Designing a minibinder against precorrin-4 C(11)-methyltransferase

The target was precorrin-4 C(11)-methyltransferase from Actinomycetota, possibly a single domain of it.

Target sequence: MEHISFVGAGPGAPDLITLRGQARLREADIVIWASSLIPEEMLGWTDDKAVLMDSAEMTLEDVLLVFENNPGARIVRLHSGDPSVYGAIQEQISWCEAHDRPFEIVPGVTSISAAAAAVGRELTIPEVAQSIVTTRVARRTSASMPKGESLSGYAQLGGTIAVLLSGAHPQRIVDELLSEGSKFSASTPAAVVVRASWPDEQVALTTIGELVSTISDLGAKRTLLVLIGEVLTTTDIRRSHLYSPSFSHRFRSRSEPGTTSGRAKRRANRTVH

Starting binder sequence: SALLRLLLSNERVAFVIFQRKGGKVSVYVQFRPDDDGERRRASLEMPEEEYARRDDATLAERLLSQ

Computed backbone of the complex, before any changes:
């Protein structure tokens, strides 16, 4: 039996697919992709003989029938972002395990990473935020939400929060982020990113207090990625331990304290450059 | 970016939107209500190539002076 590859396509830009993901697309006999989430240009890597199936009109059962009916095919299941992060692939993996179908997951660049890049900020900065909480808020998420994973609960911890908002009114996010006991305030920085890395990307820099009006002005009807935290604007940045002089970056020449500043380099040996 | 910091450090600024479309970048600055309750807006639009070569202080001044 040939294997199934669950391949991360990245957040939108075709050059953000991994080299491994691209190789799997070139080798595929069948590619199953969601055209609403992945730009068609991504399929330019496929072989001319590959069968391309748009999953927009397919049920899970339809996808599983493709797996079952094609045991000799190399199949790519192409997912936006990374397959393991809100990819809904676990039922397909369970089918593969139950039917002894070999499979792999090829990681991809998440929309969280792409949003951070779009705003130009690190999401963890020493003494500002050590953790990133990624959560999803949809029109009716409370039924599927595990106990203790409320946005208001995360707001009590502070740090950096990344919210994938789809369909739910943004006032709900604001109410939870500003609930009793929250480490955040109306002035806490927030960013809204729509279609990160796509040609029509929108990026808004705002605050929790202005979040509802900001989202209204964007006019987007699709999933928004909302970043919250002081990392977005802080200017008081502590030196990372990785760059500490006392550890001198183990992969560079270690310098003695006070000996390397302004030093001319190796003039006598420069002829052997 | 330095542009974002310059814009958001101004007390009059409520939020900033960057929109990419058709090979161009549009920057919108939403101001807080002024004394008469008007929520004014400034904007600029330029090709992506020009935006990439921008001087952040000059662009911020152009937006904030509107």
């Amino acid at each position: 039996m040939e294997h199934i590859s669950f391949v991360g396509a990245g957040p939108g830009a075709p050059d953000l697919i991994t080299l491994r993901g691209q190789a799997r697309l070139r080798e595929a006999d069948i590619v199953i992709w969601a055209s609403s989430l992945i730009p068609e240009e991504m399929l330019g890597w496929t072989d001319d003989k590959a069968v391309l199936m748009d999953s927009a009109e397919m049920t899970l059962e339809d996808v599983l029938l493709v797996f079952e009916n094609n045991p000799g095919a190399r199949i790519v299941r192409l997912h936006s972002g990374d397959p393991s992060v809100y990819g809904a692939i676990q039922e397909q993996i369970s089918w593969c395990e139950a039917h002894d179908r070999p499979f792999e997951i090829v990681p991809g660049v998440t929309s969280i990473s792409a949003a951070a890049a779009a705003v130009g900020r690190e999401l963890t900065i020493p003494e500002v935020a050590q953790s990133i909480v990624t959560t999803r808020v949809a029109r009716r998420t409370s039924a599927s939400m595990p106990k203790g994973e409320s946005l208001s609960g995360y707001a009590q911890l502070g740090g950096t929060i990344a919210v994938l908002l789809s369909g739910a009114h943004p006032q709900r996010i604001v109410d939870e982020l500003l609930s009793e006991g929250s480490k955040f305030s109306a002035s806490t920085p927030a960013a809204v990113v729509v279609r990160a890395s796509w040609p029509d990307e929108q990026v808004a820099l705002t605050t929790i207090g202005e979040l509802v009006s900001t989202i209204s002005d964007l006019g987007a009807k699709r999933t928004l990625l909302v970043l919250i935290g002081e990392v977005l604007t802080t200017t008081d940045i502590r030196r990372s331990h990785l760059y500490s002089p006392s550890f001198s970056h183990r992969f560079r020449s270690r310098s003695e304290p006070g000996t390397t500043s302004g030093r001319a380099k190796r003039r006598a040996n420069r002829t052997v450059h | 970016s330095a542009l974002l910091r310059l814009l958001l450090s101004n007390e009059r600024v409520a939020f900033v939107i960057f929109q990419r479309k058709g090979g161009k970048v549009s920057v919108y600055v939403q101001f807080r209500p002024d004394d008469d309750g008007e929520r004014r807006r400034a904007s600029l639009e330029m090709p992506e190539e020009e935006y990439a070569r921008r001087d952040d202080a000059t662009l911020a001044e152009r937006l904030l002076s509107q």

All structures and binding outcomes below come from computed predictions, and none was measured.

1. In the presence of Q19A, predicted binding to the target appeared greatly enhanced. Q19, on the binder's first strand, had hydrogen-bonded to target Q202 and the backbone of D200, whereas alanine only grazed E201 and Q202. A close approach between like charges, binder R5 and target R121, also disappeared. The contacts do not fully explain the gain, though a small side chain may have let the strand settle more comfortably. This variant became the parent sequence.

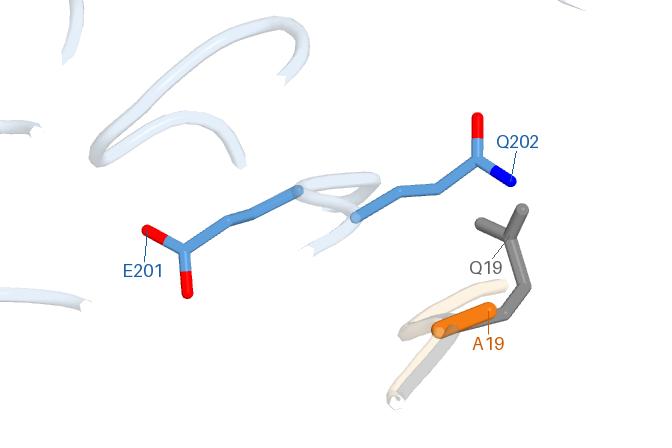
Q19A near target E201 and Q202, with the old binder overlaid on the new pose; the old side chain is gray, the new one orange and target residues blue. These views use one predicted model apiece and draw its polar contacts as dashes; some don't hold up in repeat predictions, and the text doesn't count them.

2. Next came F15Y, also on the first strand, and the predicted call was enhanced binding. Phenylalanine had rested against target T206, E210, S213, T214 and D217. Tyrosine kept most of this contact and added a hydrogen bond to D217. Its hydroxyl probably suited this polar, largely helical surface while the ring still covered it. F15Y was carried forward.

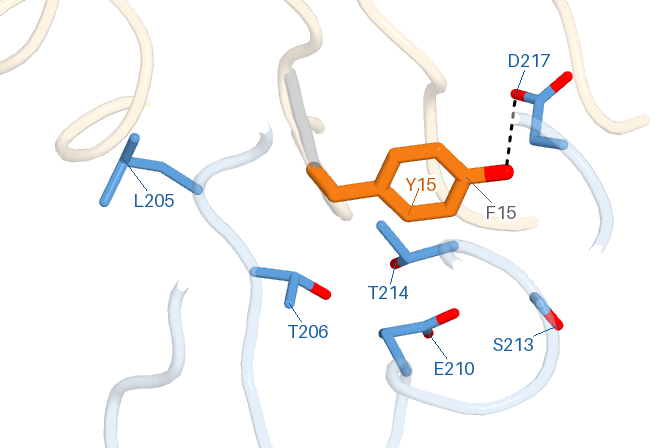
F15Y beside target L205, T206, E210, S213, T214 and D217.

3. Against the target, the A14S+Y15N variant was predicted to perform worse than the parent sequence. Binder A14 had lain against target E210; serine hydrogen-bonded to it and made a backbone hydrogen bond to T206. N15 hydrogen-bonded to T214 and D217 but lost the ring's contact with T206 and S213. The new polar bonds apparently did not offset the losses, although this variant alone could not separate the substitutions. Neither was kept.

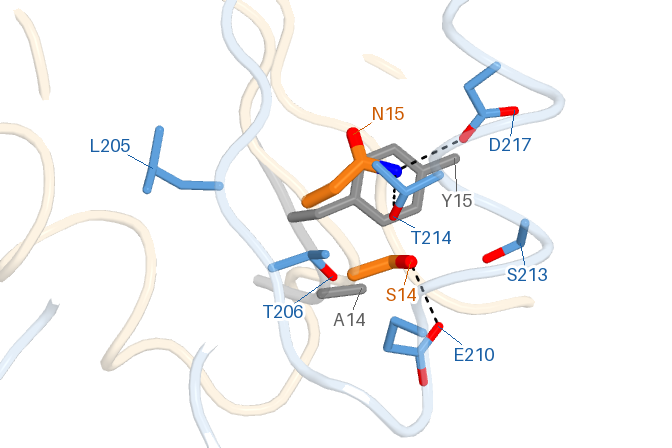
A14S+Y15N beside target L205, T206, E210, S213, T214 and D217.

4. All told, the Y15F+I17R variant was expected to bind far more weakly, and it could not be placed reliably on the target. Y15F removed the hydroxyl that had bonded to target D217, while I17R replaced a first-strand isoleucine lying against A204, D217 and L218. Since phenylalanine had been tolerated earlier, suspicion fell on arginine, a long, charged residue in a partly hydrophobic site. Both were discarded.

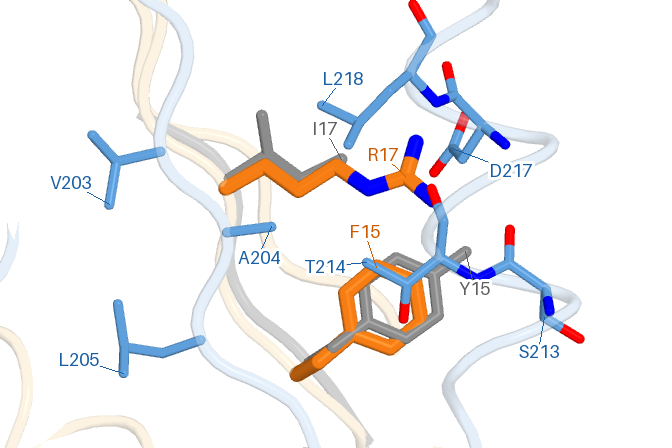
Y15F+I17R overlaid on the earlier design's pose, with target V203, A204, L205, S213, T214, D217 and L218.

5. Y15L probably impaired binding severely, and the prediction gave no dependable binding arrangement. Leucine has neither the flat ring that had spread over target T206, S213 and T214 nor a group able to hydrogen-bond to D217. Hydrophobicity alone therefore seemed insufficient here, and tyrosine stayed.

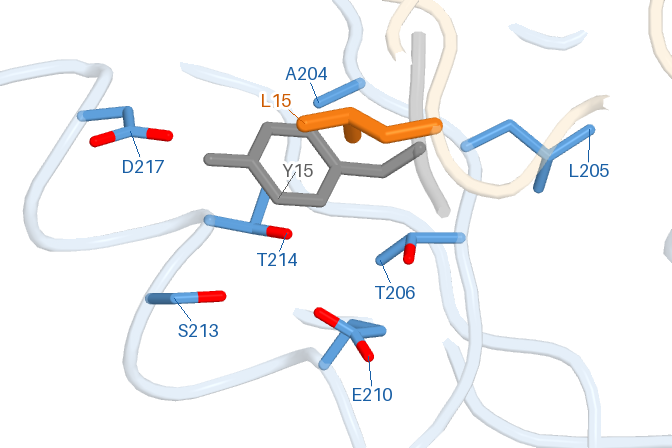
Y15L with target A204, L205, T206, E210, S213, T214 and D217.

6. With Y15N alone, modelled binding appeared diminished. Asparagine again hydrogen-bonded to target T214 and D217 while covering less surface than tyrosine. As in variant 3, binder R39 switched its salt bridge from E210 to D217, and R41 lost its own to D217. Y15N was thus enough to produce a decline without A14S, and was rejected. Its polar bonds may explain why it fared less badly than leucine.

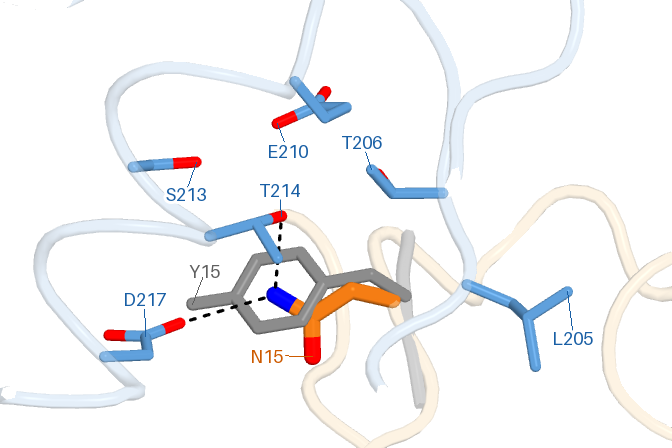
Y15N beside target L205, T206, E210, S213, T214 and D217.

7. For R39K, the predicted call was essentially no change in binding. Arginine in this binder loop had formed a salt bridge with target E210, whereas lysine found no lasting partner. The bridge seemed to contribute little, as is common for charge pairs exposed to water. The parent sequence was retained.

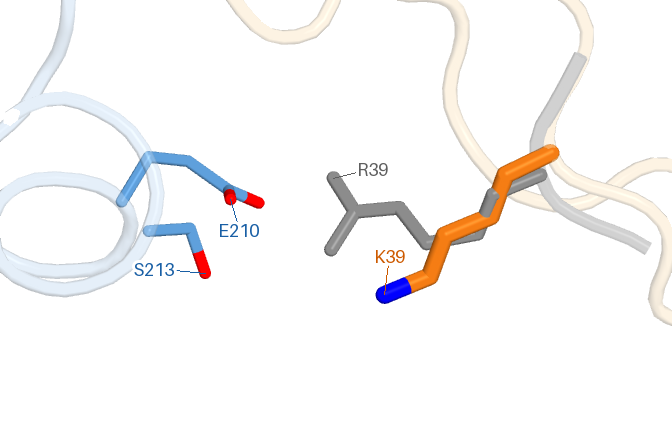
R39K near target E210 and S213.

8. The S9A variant performed on par with the parent sequence in the prediction. Neither serine nor alanine at this position in the binder's first helix made persistent contact with the target. Elsewhere, binder R32 lost its salt bridge to target E210 without evident cost. S9A was not adopted.

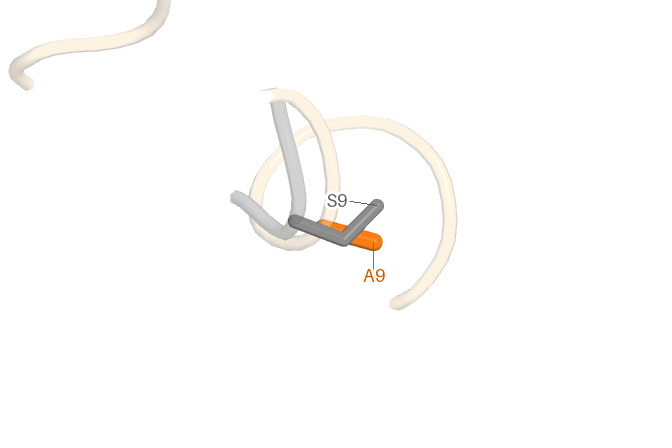
S9A, with no target residue close enough to be drawn.

9. Overall, the E61A variant was computed to bind about as well as the parent sequence. Position 61, in the binder's third helix, did not engage the target as either residue, so removing its charge presumably left the interface undisturbed. Glutamate stayed.

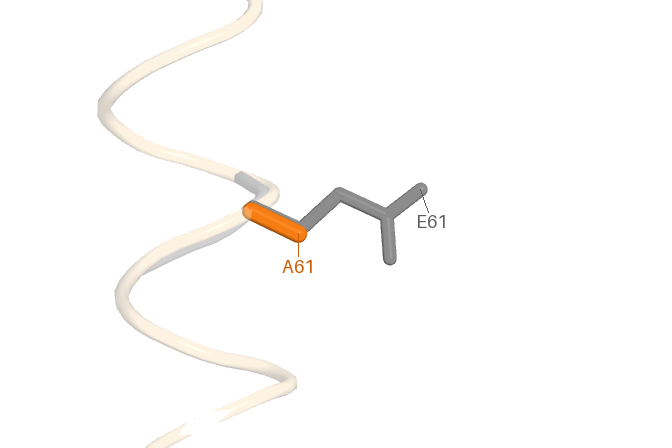
E61A, with the old binder overlaid on the new pose and no target residue close enough to be drawn.

10. L8M+R39H probably made little difference to predicted binding. In the binder's first helix, L8 had touched target L205, and the longer methionine reached T206 as well. Histidine at 39 gave up the salt bridge to E210. A small gain and a small loss might have cancelled, or both may have been neutral. The pair was not kept.

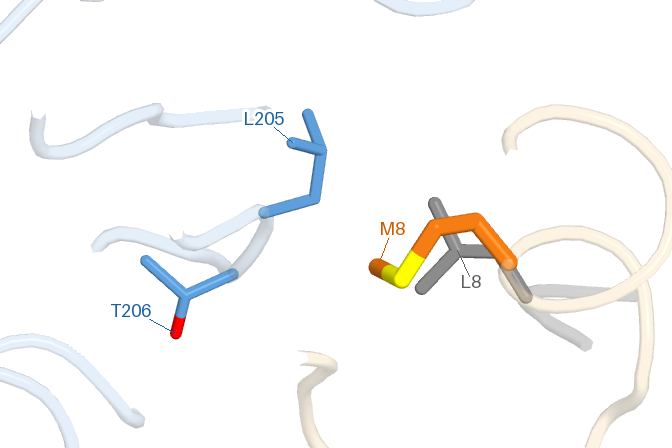
L8M beside target L205 and T206.

11. In the presence of L8M+F18Y, predicted binding appeared enhanced. M8 again spanned target L205 and T206. On the binder's first strand, Y18 preserved phenylalanine's backbone hydrogen bond with V203 and also nestled against that residue. The first helix engaged more widely: S1 touched V119, L4 met V203, and R5 hydrogen-bonded to the V119 backbone. These gains apparently outweighed the loss of I17's contact with A204 and of the R20–E201 and R32–E210 salt bridges. Variant 10 hinted that F18Y mattered more, but neither substitution was tested alone. Both entered the parent sequence.

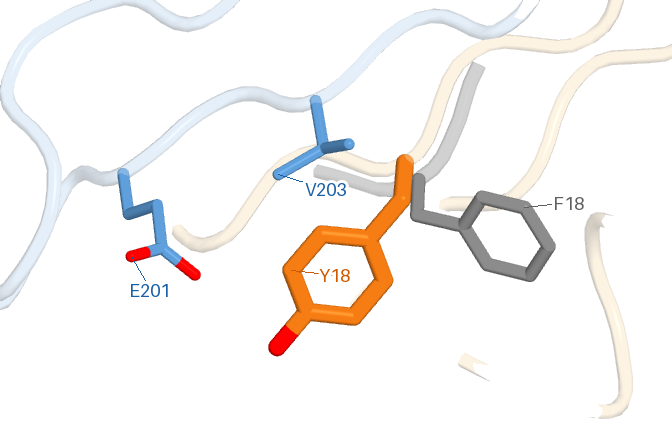
F18Y beside target E201 and V203.

12. For V16H, the predicted call was sharply reduced binding. Like valine, histidine on the binder's first strand lay against target L205 and hydrogen-bonded to it through the backbone. However, binder S1, L4 and R5 lost their new contacts with V119 and V203. A bulkier, more polar ring may have fitted poorly against the leucine and disturbed the binder's first helix. Valine was retained.

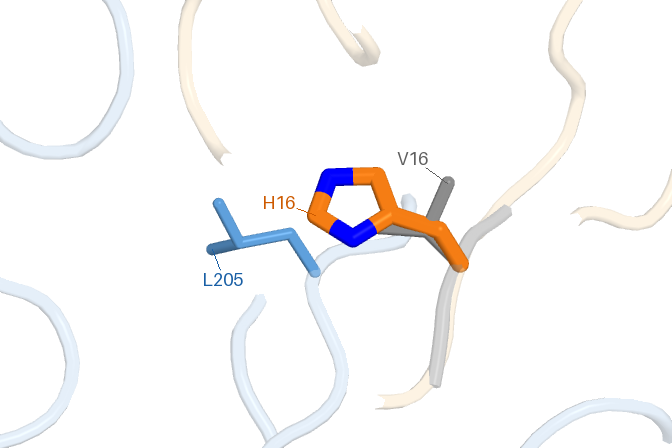
V16H beside target L205.

13. Against the target, the R41K variant was modelled as roughly equal to the parent sequence. R41, on the binder's third strand, had formed a salt bridge with target D217, which lysine did not maintain. Binder Y28 instead hydrogen-bonded to D217, perhaps compensating. The substitution was not carried forward.

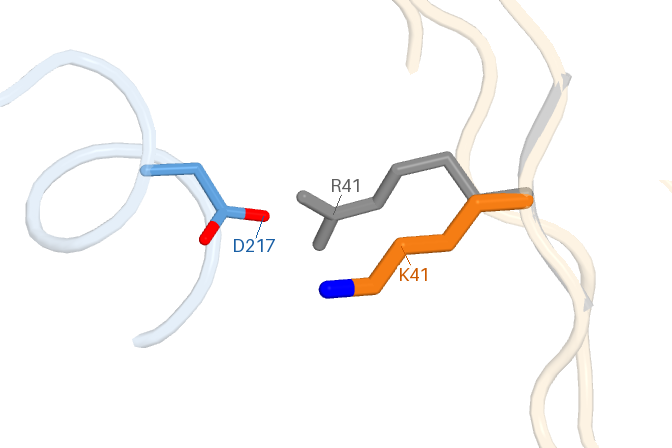
R41K near target D217.

14. On balance, the Y18W variant was expected to bind no differently. Tryptophan kept the backbone hydrogen bond and contact with target V203 and also reached E201, but binder S1 and L4 lost touch with V119 and V203, respectively. The larger ring seemed to be accommodated without net benefit, so tyrosine stayed.

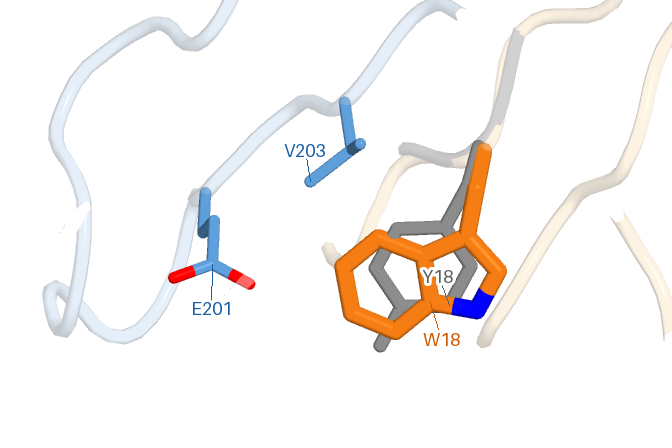
Y18W beside target E201 and V203.

15. R32K probably left predicted binding about where it was. By then this binder loop arginine only brushed target E210, so little was apparently at stake when lysine made no lasting contact. The parent sequence stood.

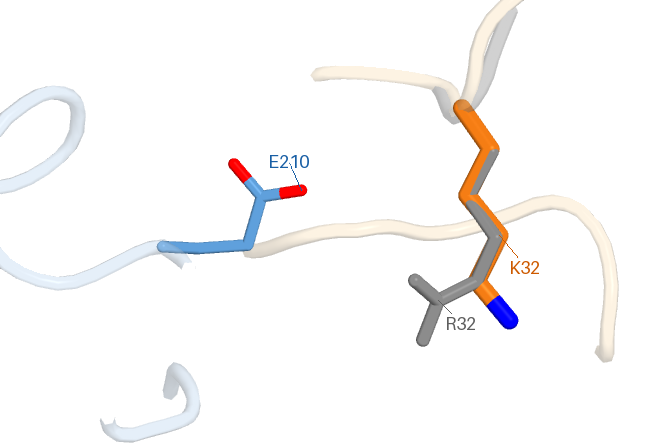
R32K near target E210.

The best design was variant 11, carrying L8M+F15Y+F18Y+Q19A. It was predicted to bind far better than the starting binder, with a confidently modelled interface.

Final binder sequence: SALLRLLMSNERVAYVIYARKGGKVSVYVQFRPDDDGERRRASLEMPEEEYARRDDATLAERLLSQ

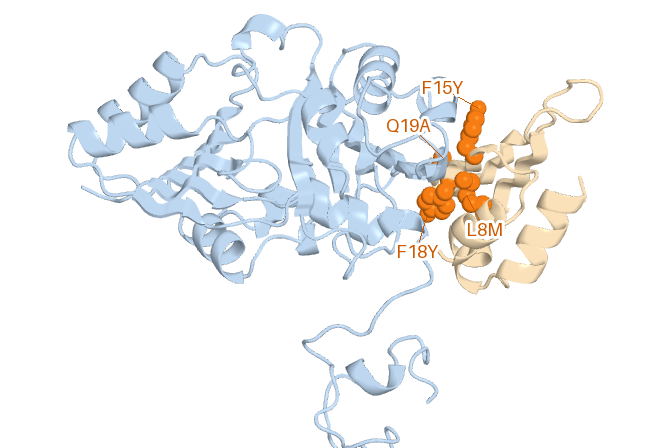
The final complex, with the target in pale blue, the binder in pale orange and the side chains that differ from the start as orange spheres.

For this target, the predictions favored a binder strand whose backbone at positions 16, 18 and 20 paired with target L205, V203 and E201. Position 15 did best as tyrosine, combining a ring over T206, S213 and T214 with a hydrogen bond to D217. Compact valine suited position 16 against L205, isoleucine suited 17 beside L218, and alanine was preferred to glutamine at 19. Tyrosine or tryptophan served at 18, while L4 and M8 in the first helix covered the hydrophobic patch around V203 and L205.

The predictions disfavored leucine or asparagine at 15, histidine at 16 and, probably, arginine at 17. The salt bridges from binder positions 32, 39 and 41 each appeared dispensable, so close side-chain fit along the paired strand seemed to matter more than the surrounding charge pairs.